# Designing a minibinder for a bacterial addiction module antitoxin

A phenylalanine stands out on a strand of our target, a bacterial addiction module antitoxin, offering an aromatic ring beside a partly hydrophobic helical surface. What should a 72-residue minibinder place against such a site? Every structure and binding effect described here is computed, and none is measured.

Target sequence: MANYKLVFRQSVAKDFRPIPNKDVTRILQRIEELQENPRPVGSEKLSGQERYRVRQGVYRIIYEVADELLIVTVVKVGHRKQVYKRS

Starting binder: QNKKDKIVEARAFNAFMKVLRKFEKKKASASKEDQKKYSKLIDRLNQAMIDSFSDDKEGKKILKKFAKKVNQ

Folding the sequences together gives this model.
């Protein structure tokens, strides 16, 4: 089947600000892979909704999947310690 | 209310990722002095890509400049 369209929430730009350049590259590469497989090995479905999490090192990538529209929406990126502290 | 829910399509992102990989390759084979230069270019490219999540026009303009640098 065709790849999923990749969409970013604008707030994700701010999420990358504290992340070192080398880690940004790896996170972006992980996100690129979600276009072909939005539920890779190691993905985790959150709270019964179509929201998912994958890991890249110490970082988490939180995204939503709309299979009917073939869209992956990147919602949040963050260090695992910071993702849980922010409310 | 936040009104910044812009859609950035995979086409621009994939083009950015291709340029990024080429700069990483150039950095890996460069002298120590030039590695510093390529790291700055990679940082600017990553920032331009991230900024394009909110302004696709400016991001595309910057990408075109980086693509020329890589192919020269």
């Amino acid at each position: 089947m065709a790849n999923y369209k990749l969409v970013f929430r604008q707030s994700v730009a701010k999420d990358f600000r504290p992340i070192p350049n080398k880690d940004v590259t790896r996170i972006l590469q992980r996100i690129e892979e979600l276009q072909e497989n939005p539920r890779p090995v190691g993905s985790e479905k959150l709270s019964g909704q179509e929201r998912y999490r994958v890991r890249q090192g110490v970082y988490r990538i939180i995204y939503e999947v709309a299979d009917e529209l073939l869209i992956v929406t990147v919602v949040k990126v963050g260090h695992r310690k910071q993702v849980y502290k922010r409310s | 209310q936040n009104k910044k829910d812009k859609i950035v399509e995979a086409r621009a992102f994939n083009a950015f990722m291709k340029v990024l990989r080429k700069f990483e390759k150039k950095k890996a084979s460069a002298s120590k002095e030039d590695q510093k230069k390529y790291s700055k270019l990679i940082d600017r490219l990553n920032q331009a890509m991230i900024d394009s999540f909110s302004d696709d026009k400016e991001g595309k303009k910057i990408l075109k400049k980086f693509a020329k640098k890589v192919n020269q």

The binder lays a loop along the target's strand and sets two helices against the neighbouring surface. Each mutant is made from the incumbent, the best design so far, and judged against it. Target residues are always labelled as such; all others belong to the binder.

## The second helix and the loop

What happens with I50W and S54T, given that Ile50 rests against target Ala13, Phe16 and Val24, while Ser54 grazes target Gln10?

Prediction: Computed binding goes down, so the starting design stays. Trp50 trades target Val24 for Leu28, Thr54 brushes target Ala13, and Lys6 and Phe13 both lose contacts. The large indole may nudge the binder out of place.

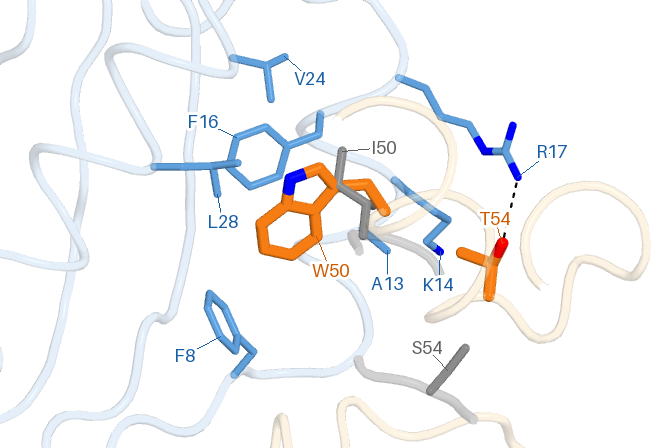
I50W and S54T near target Ala13, Phe16, Val24 and Leu28, with old side chains gray, new ones orange and target residues blue. Only one of the repeated predictions is pictured each time, with dashes for its possible hydrogen bonds; the discussion ignores those that don't recur across predictions.

Lys6 touches target Gln10, and Phe53 meets the rings of target Phe8 and Phe16. How do K6R and F53I fare?

Prediction: The pair is expected to enhance affinity, and this mutant becomes the incumbent. Arg6 pairs backbone to backbone with target Gln10, which also gains a hydrogen bond with Ser54. Ile53 contacts target Phe8, Gln10 and Ala13. An aliphatic side chain may fit here better than a ring, though either mutation could be responsible.

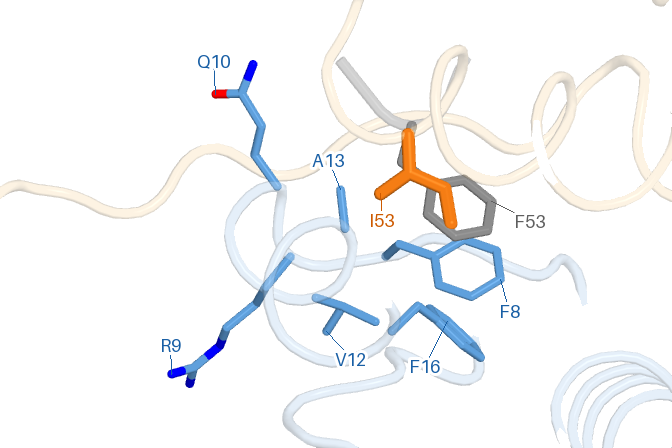
F53I among target Phe8, Gln10, Ala13 and Phe16.

Asp5 lies against target Arg9 and hydrogen-bonds to target Gln10 and Ser11, and Ser54 has its new bond. What follows from D5Y and S54V?

Prediction: Computed binding goes down. Tyr5 moves onto target Val7, Arg9 and Thr73, and Val54 only skims target Ala13. Arg6 takes over Val8's backbone pairing with target Phe8, suggesting that the loop slips into a less favorable register.

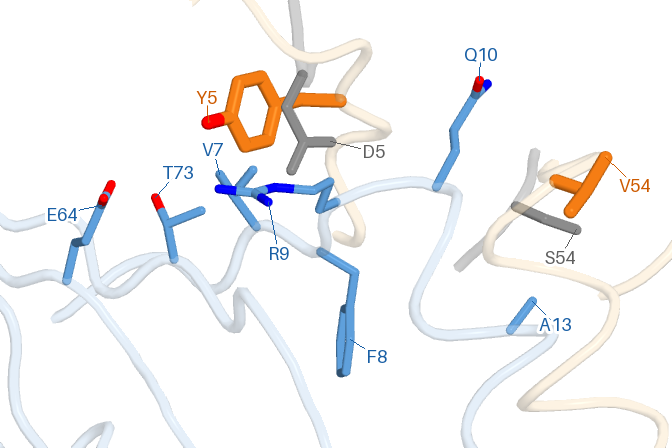
D5Y and S54V near target Val7, Arg9, Ala13 and Thr73, with the old binder overlaid on the new pose.

Ala10 touches target Leu6 and Phe8 and shares a backbone hydrogen bond with that leucine. What if A10V comes with S54I, replacing the serine bonded to target Gln10?

Prediction: Computed binding goes up sharply, and both mutations are kept. Both hydrogen bonds disappear, but Val10 and now Val8 contact target Phe8, Ile54 covers target Ala13, and Met49 reaches target Leu28. Added hydrophobic burial probably outweighs the lost bonds.

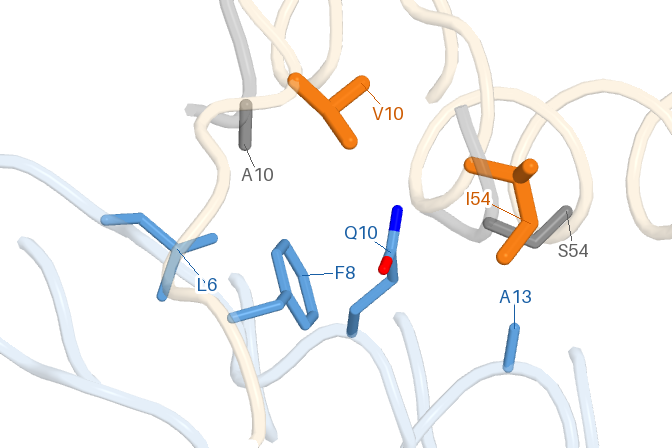
A10V and S54I beside target Leu6, Phe8, Gln10 and Ala13.

## The hydrophobic centre

Phe13 spans target Leu6, Phe8 and Glu32, and Met49 leans on target Leu28. What do F13I and M49V do?

Prediction: They are expected to reduce affinity and are dropped. Val49 still reaches target Leu28, but Ile13 retains only target Leu6, and Glu9 loses its salt bridge to target Lys5. Isoleucine seems too short to cover what the ring covers.

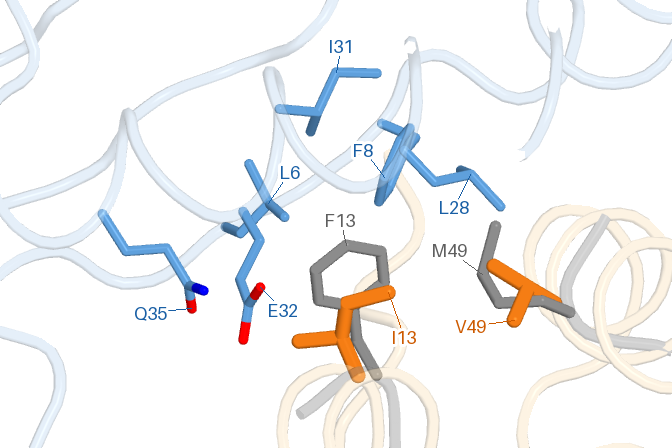
F13I and M49V with target Leu6, Phe8, Leu28 and Glu32.

How about M49I, I53M and A67E? Met49 contacts target Leu28, Ile53 meets target Phe8, Gln10 and Ala13, and Ala67, on the third helix, has no lasting partner.

Prediction: Computed binding goes up, giving a new incumbent with all three. Ile49 holds target Leu28, Met53 nestles among target Phe8, Val12, Ala13 and Phe16, and Glu67 stays unengaged. Arg6 and Ile54 gain interactions with target Gln10. A closer hydrophobic fit is plausible, but no single mutation can take the credit.

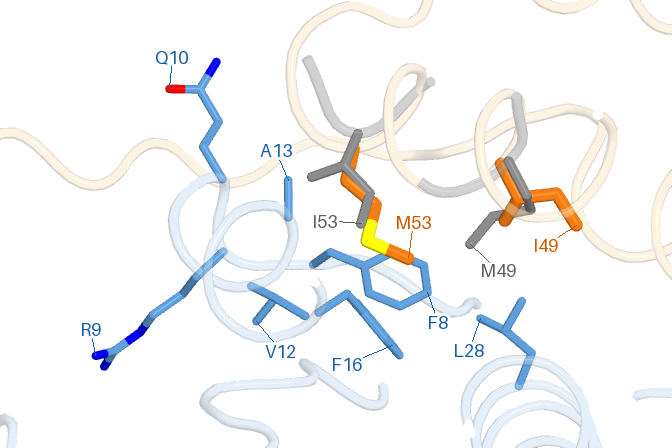
I53M and M49I among target Phe8, Val12, Phe16 and Leu28.

## The strand pairing and its surroundings

Asp5 bonds to target Gln10 and Ser11, while Val8 pairs with the backbone of target Phe8 and touches target Gln10. Where do D5E and V8T lead?

Prediction: Computed binding holds about level, and the incumbent stays. Glu5 lets go of the target, while Thr8 keeps the pairing and hydrogen-bonds to target Gln10. Either Asp5's bonds matter little or the new contacts compensate.

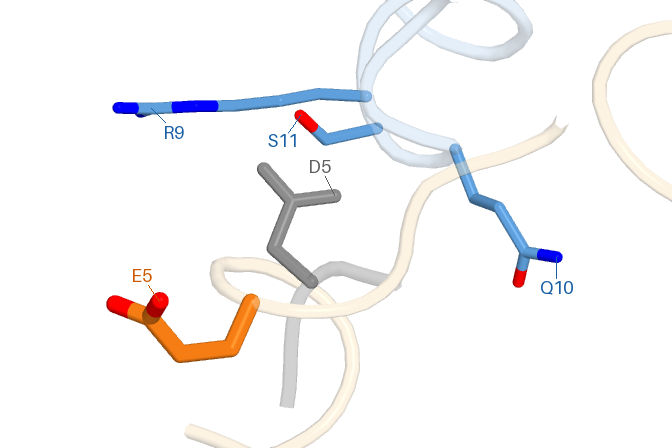
D5E beside target Arg9, Gln10 and Ser11.

Arg6 and Val8 both touch target Gln10, and Asn46 hydrogen-bonds to target Asn21 and Thr25 while contacting target Val24. What comes of R6L, V8L and N46S?

Prediction: Computed binding goes down steeply. The leucines preserve the backbone pairing but no longer press against target Gln10, and Ser46 keeps only the bond to target Thr25. Loosening two separate parts of the interface may explain the drop.

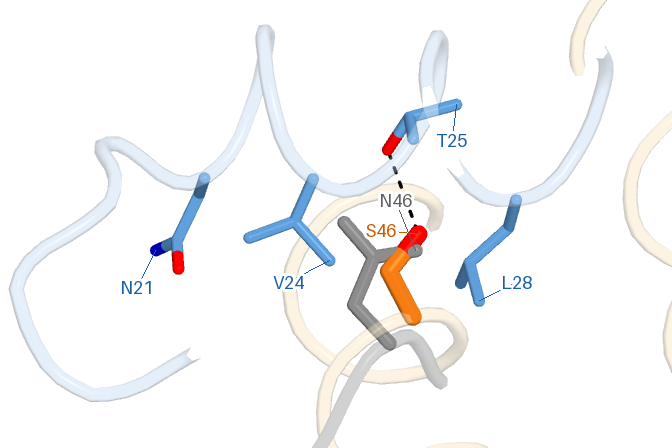
N46S near target Asn21, Val24 and Thr25.

Arg6 pairs with target Gln10, Arg21 forms a salt bridge with target Glu32, and Ile50 sits against target Ala13 and Phe16. What would you expect from R6V, R21V and I50E?

Prediction: This mutant is expected to reduce affinity greatly. It cannot be placed reliably on the target, so its contacts are unknown. Removing a salt bridge and bringing a charge to a hydrophobic patch are both plausible causes.

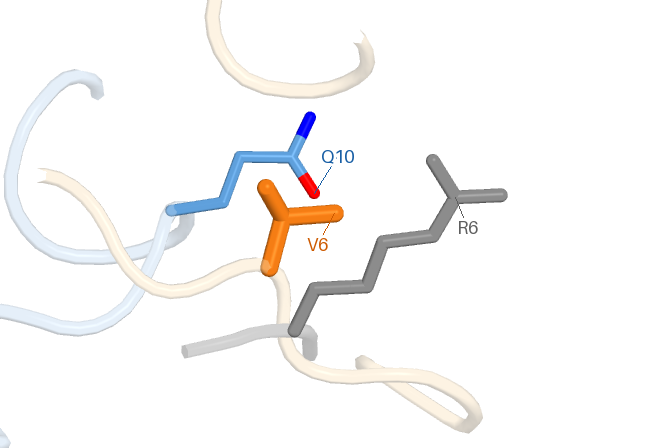
R6V beside target Gln10.

Glu9 touches target Val7 and forms a salt bridge with target Lys5, while Met53 fills the pocket between target Phe8 and Phe16. How do E9P and M53I compare?

Prediction: Computed binding hardly moves, and neither is adopted. Pro9 only brushes the strand, and Ile53 contacts target Phe8, Gln10 and Ala13. The salt bridge appears dispensable, and isoleucine looks an acceptable occupant of the pocket.

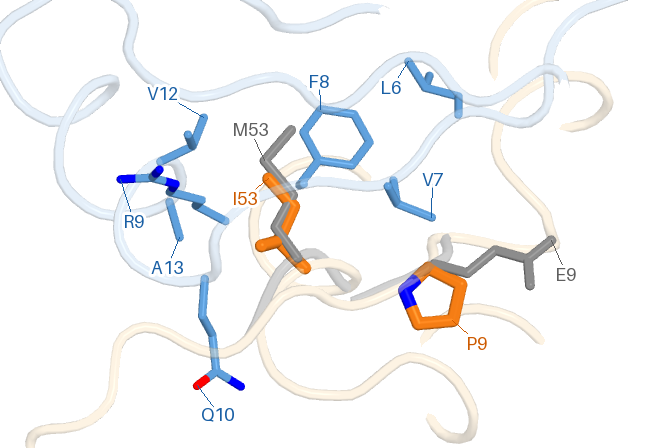
M53I and E9P with target Leu6, Val7, Phe8 and Ala13.

What about I7L and I62A, when Ile7 lies across target Val7 and Arg9 and Ile62, on the third helix, makes no stable target contact?

Prediction: Expected affinity is about the same, so the incumbent remains. Leu7 keeps the same partners, suggesting that either isomer serves. Val10 and Phe13 gain contacts, while Glu9's salt bridge opens.

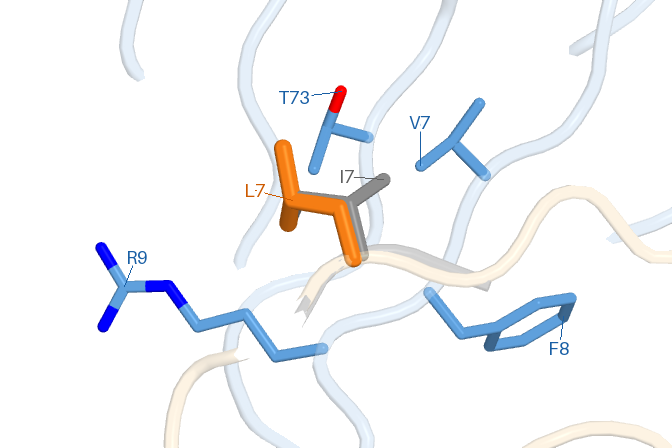
I7L against target Val7, Phe8, Arg9 and Thr73.

Suppose D5N removes the charge from the aspartate bonded to target Gln10 and Ser11, and M53I replaces the methionine reaching target Val12 and Phe16. What then?

Prediction: Computed binding is essentially unchanged, as is the incumbent. Asn5 merely grazes target Arg9, and Ile53 again meets target Phe8, Gln10 and Ala13. Asp5's hydrogen bonds seem to add little, perhaps because water can replace them.

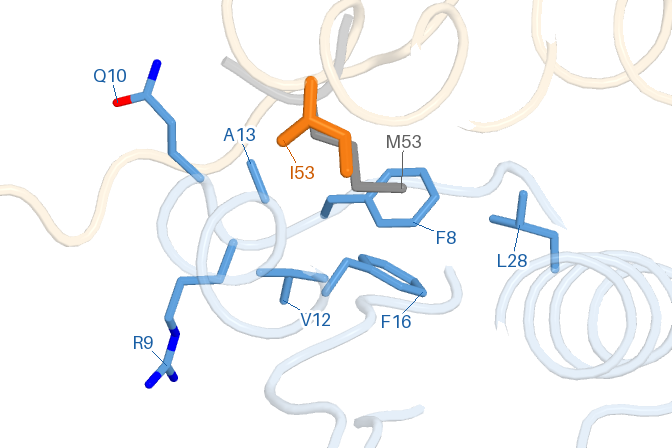
M53I among target Phe8, Gln10, Val12, Ala13 and Phe16.

Val10 contacts target Phe8, Ile49 contacts target Leu28, and Arg11 has no regular partner. Which way do V10A, R11S and I49M take us?

Prediction: Computed binding goes down. Ala10 still touches target Phe8 and regains its backbone bond to target Leu6, Met49 stays on target Leu28, and Ser11 remains free. The contacts offer no clear explanation, although Ile7 and Glu9 lose some hold on the strand.

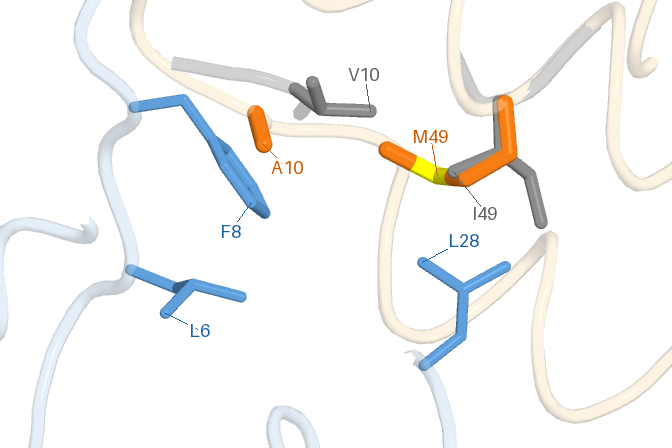
V10A and I49M with target Leu6, Phe8 and Leu28.

## In and around the phenylalanine pocket

Glu24, on the first helix, hydrogen-bonds to target Gln29, and Met53 contacts target Phe8, Val12, Ala13 and Phe16. What is the effect of E24D and M53H?

Prediction: Computed binding goes far down. Asp24 finds a salt bridge with target Arg26, but His53 makes no lasting contact and Ile54 loses its grip too. The polar imidazole probably suits this nonpolar pocket poorly.

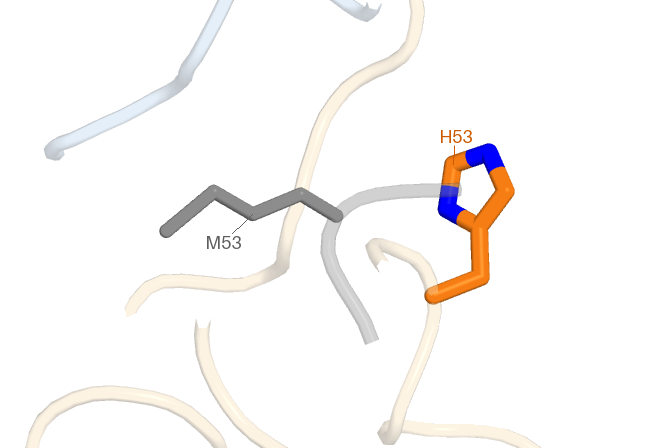
M53H, with the old binder overlaid on the new pose.

Ile50 and Met53 share target Ala13 and Phe16. How does that surface receive I50L and M53W?

Prediction: The pair is expected to reduce affinity severely. Leu50 keeps only target Phe16, and Trp53 touches target Phe8 and Ala13 but misses target Val12 and Phe16. Both replacements are hydrophobic, so shape is the likely problem.

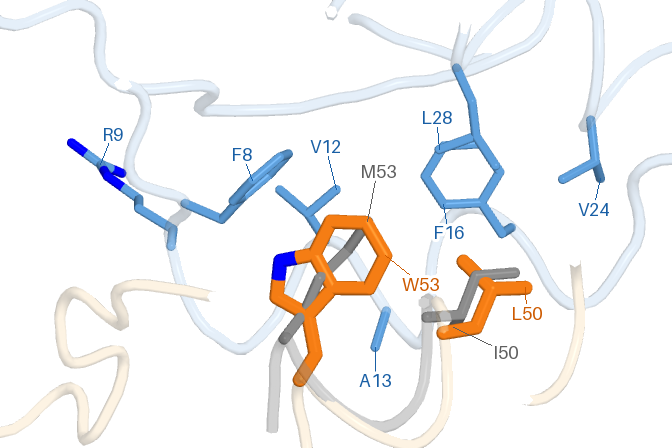
M53W and I50L among target Phe8, Val12, Ala13 and Phe16.

Ile7 rests on target Val7 and Arg9, whereas the helical residues Ala15 and Asp34 have no consistent target contact. What do I7L, A15S and D34N bring?

Prediction: Little changes in computed binding, and the incumbent stands. Leu7 again keeps both partners, and Ser15 and Asn34 stay off the target, which probably explains the tolerance.

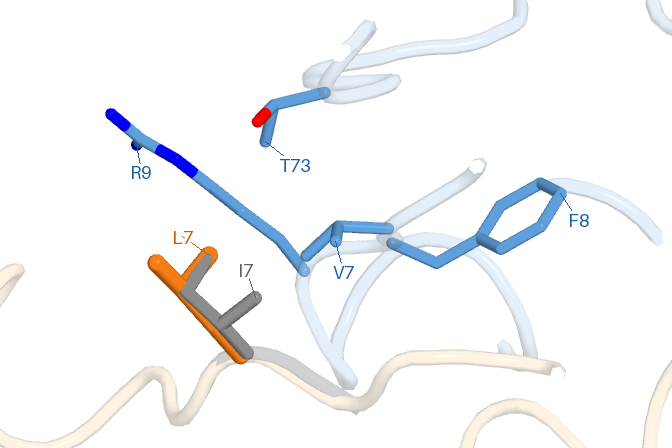
I7L beside target Val7, Arg9 and Thr73.

What if E9D shortens the side chain touching target Lys5 and Val7, while M53Q replaces the methionine between target Phe8 and Phe16?

Prediction: Computed binding goes down by a wide margin. Neither new residue holds the target, and Asp5 and Arg6 lose hydrogen bonds. Since proline is tolerated at position 9, suspicion falls mainly on glutamine, whose amide is costly to bury.

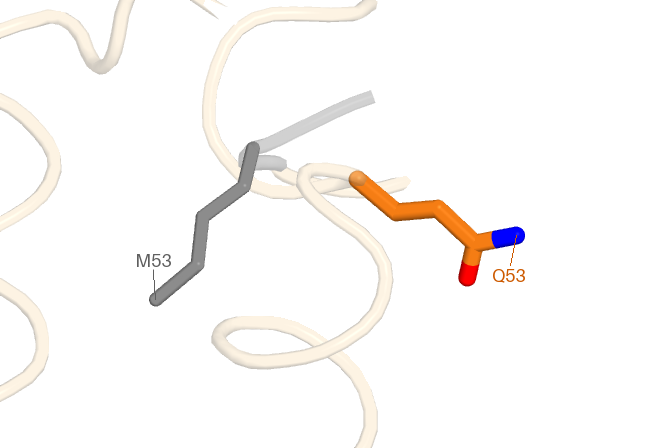
M53Q, with the old binder superimposed on the new pose.

And how do R6S and M53Q fare together, replacing the arginine paired with target Gln10 and that same pocket methionine?

Prediction: They are expected to reduce affinity greatly. Ser6 makes only glancing contacts, Gln53 retains just target Phe8, and Ile7, Glu24 and Ile54 all lose interactions. Polarity in the pocket is again a likely cause, though the loosened loop may contribute.

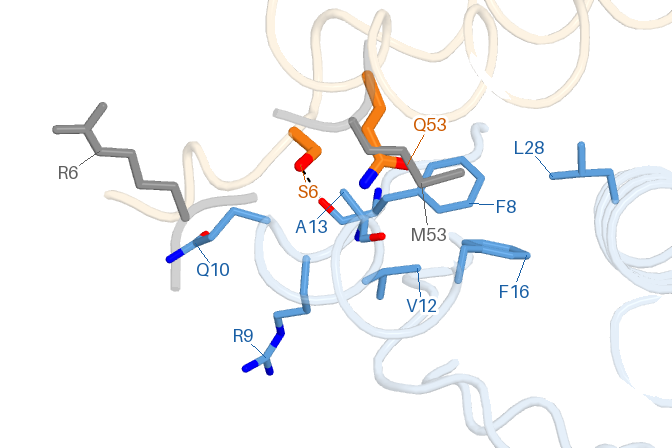
M53Q and R6S near target Phe8, Gln10, Val12 and Phe16.

## The whole interface

The best design overall carries K6R, A10V, M49I, F53M, S54I and A67E. Its computed binding is far above that of the start, and its interface is predicted with confidence.

Final binder: QNKKDRIVEVRAFNAFMKVLRKFEKKKASASKEDQKKYSKLIDRLNQAIIDSMIDDKEGKKILKKFEKKVNQ

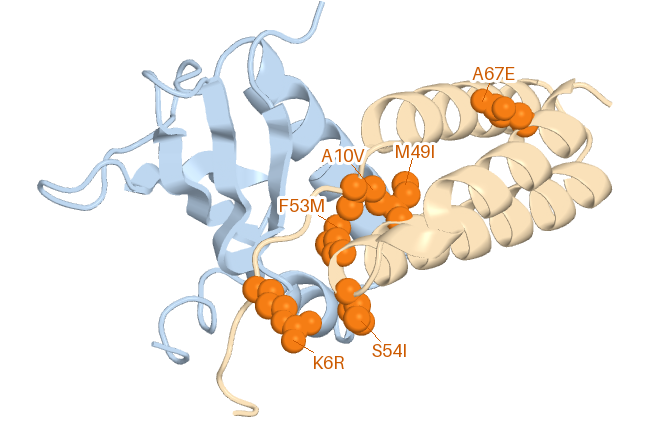
The final complex, with the target pale blue, the binder pale orange and side chains that differ from the start as orange spheres.

So what does this target want? The predictions favor aliphatic side chains along the second helix: methionine or isoleucine at 53 beside target Phe8, and isoleucines at 49, 50 and 54 over target Leu28, Phe16 and Ala13. On the first helix, they favor keeping the ring of Phe13 across target Leu6 and Phe8.

They also favor a loop paired in register with the backbone of target Phe8 and Gln10, with Arg6 and Val10 in place. Asn46 and Arg21 supply polar contacts that look worth retaining. There appears to be more freedom in Asp5's hydrogen bonds, Glu9's salt bridge and the choice of isoleucine or leucine at 7.

The predictions disfavor polar residues at 53, tryptophan at 50 or 53, a charge at 50, and changes that shift the loop's register. Because every mutant combines mutations, each of these preferences is an inference, best supported at position 53.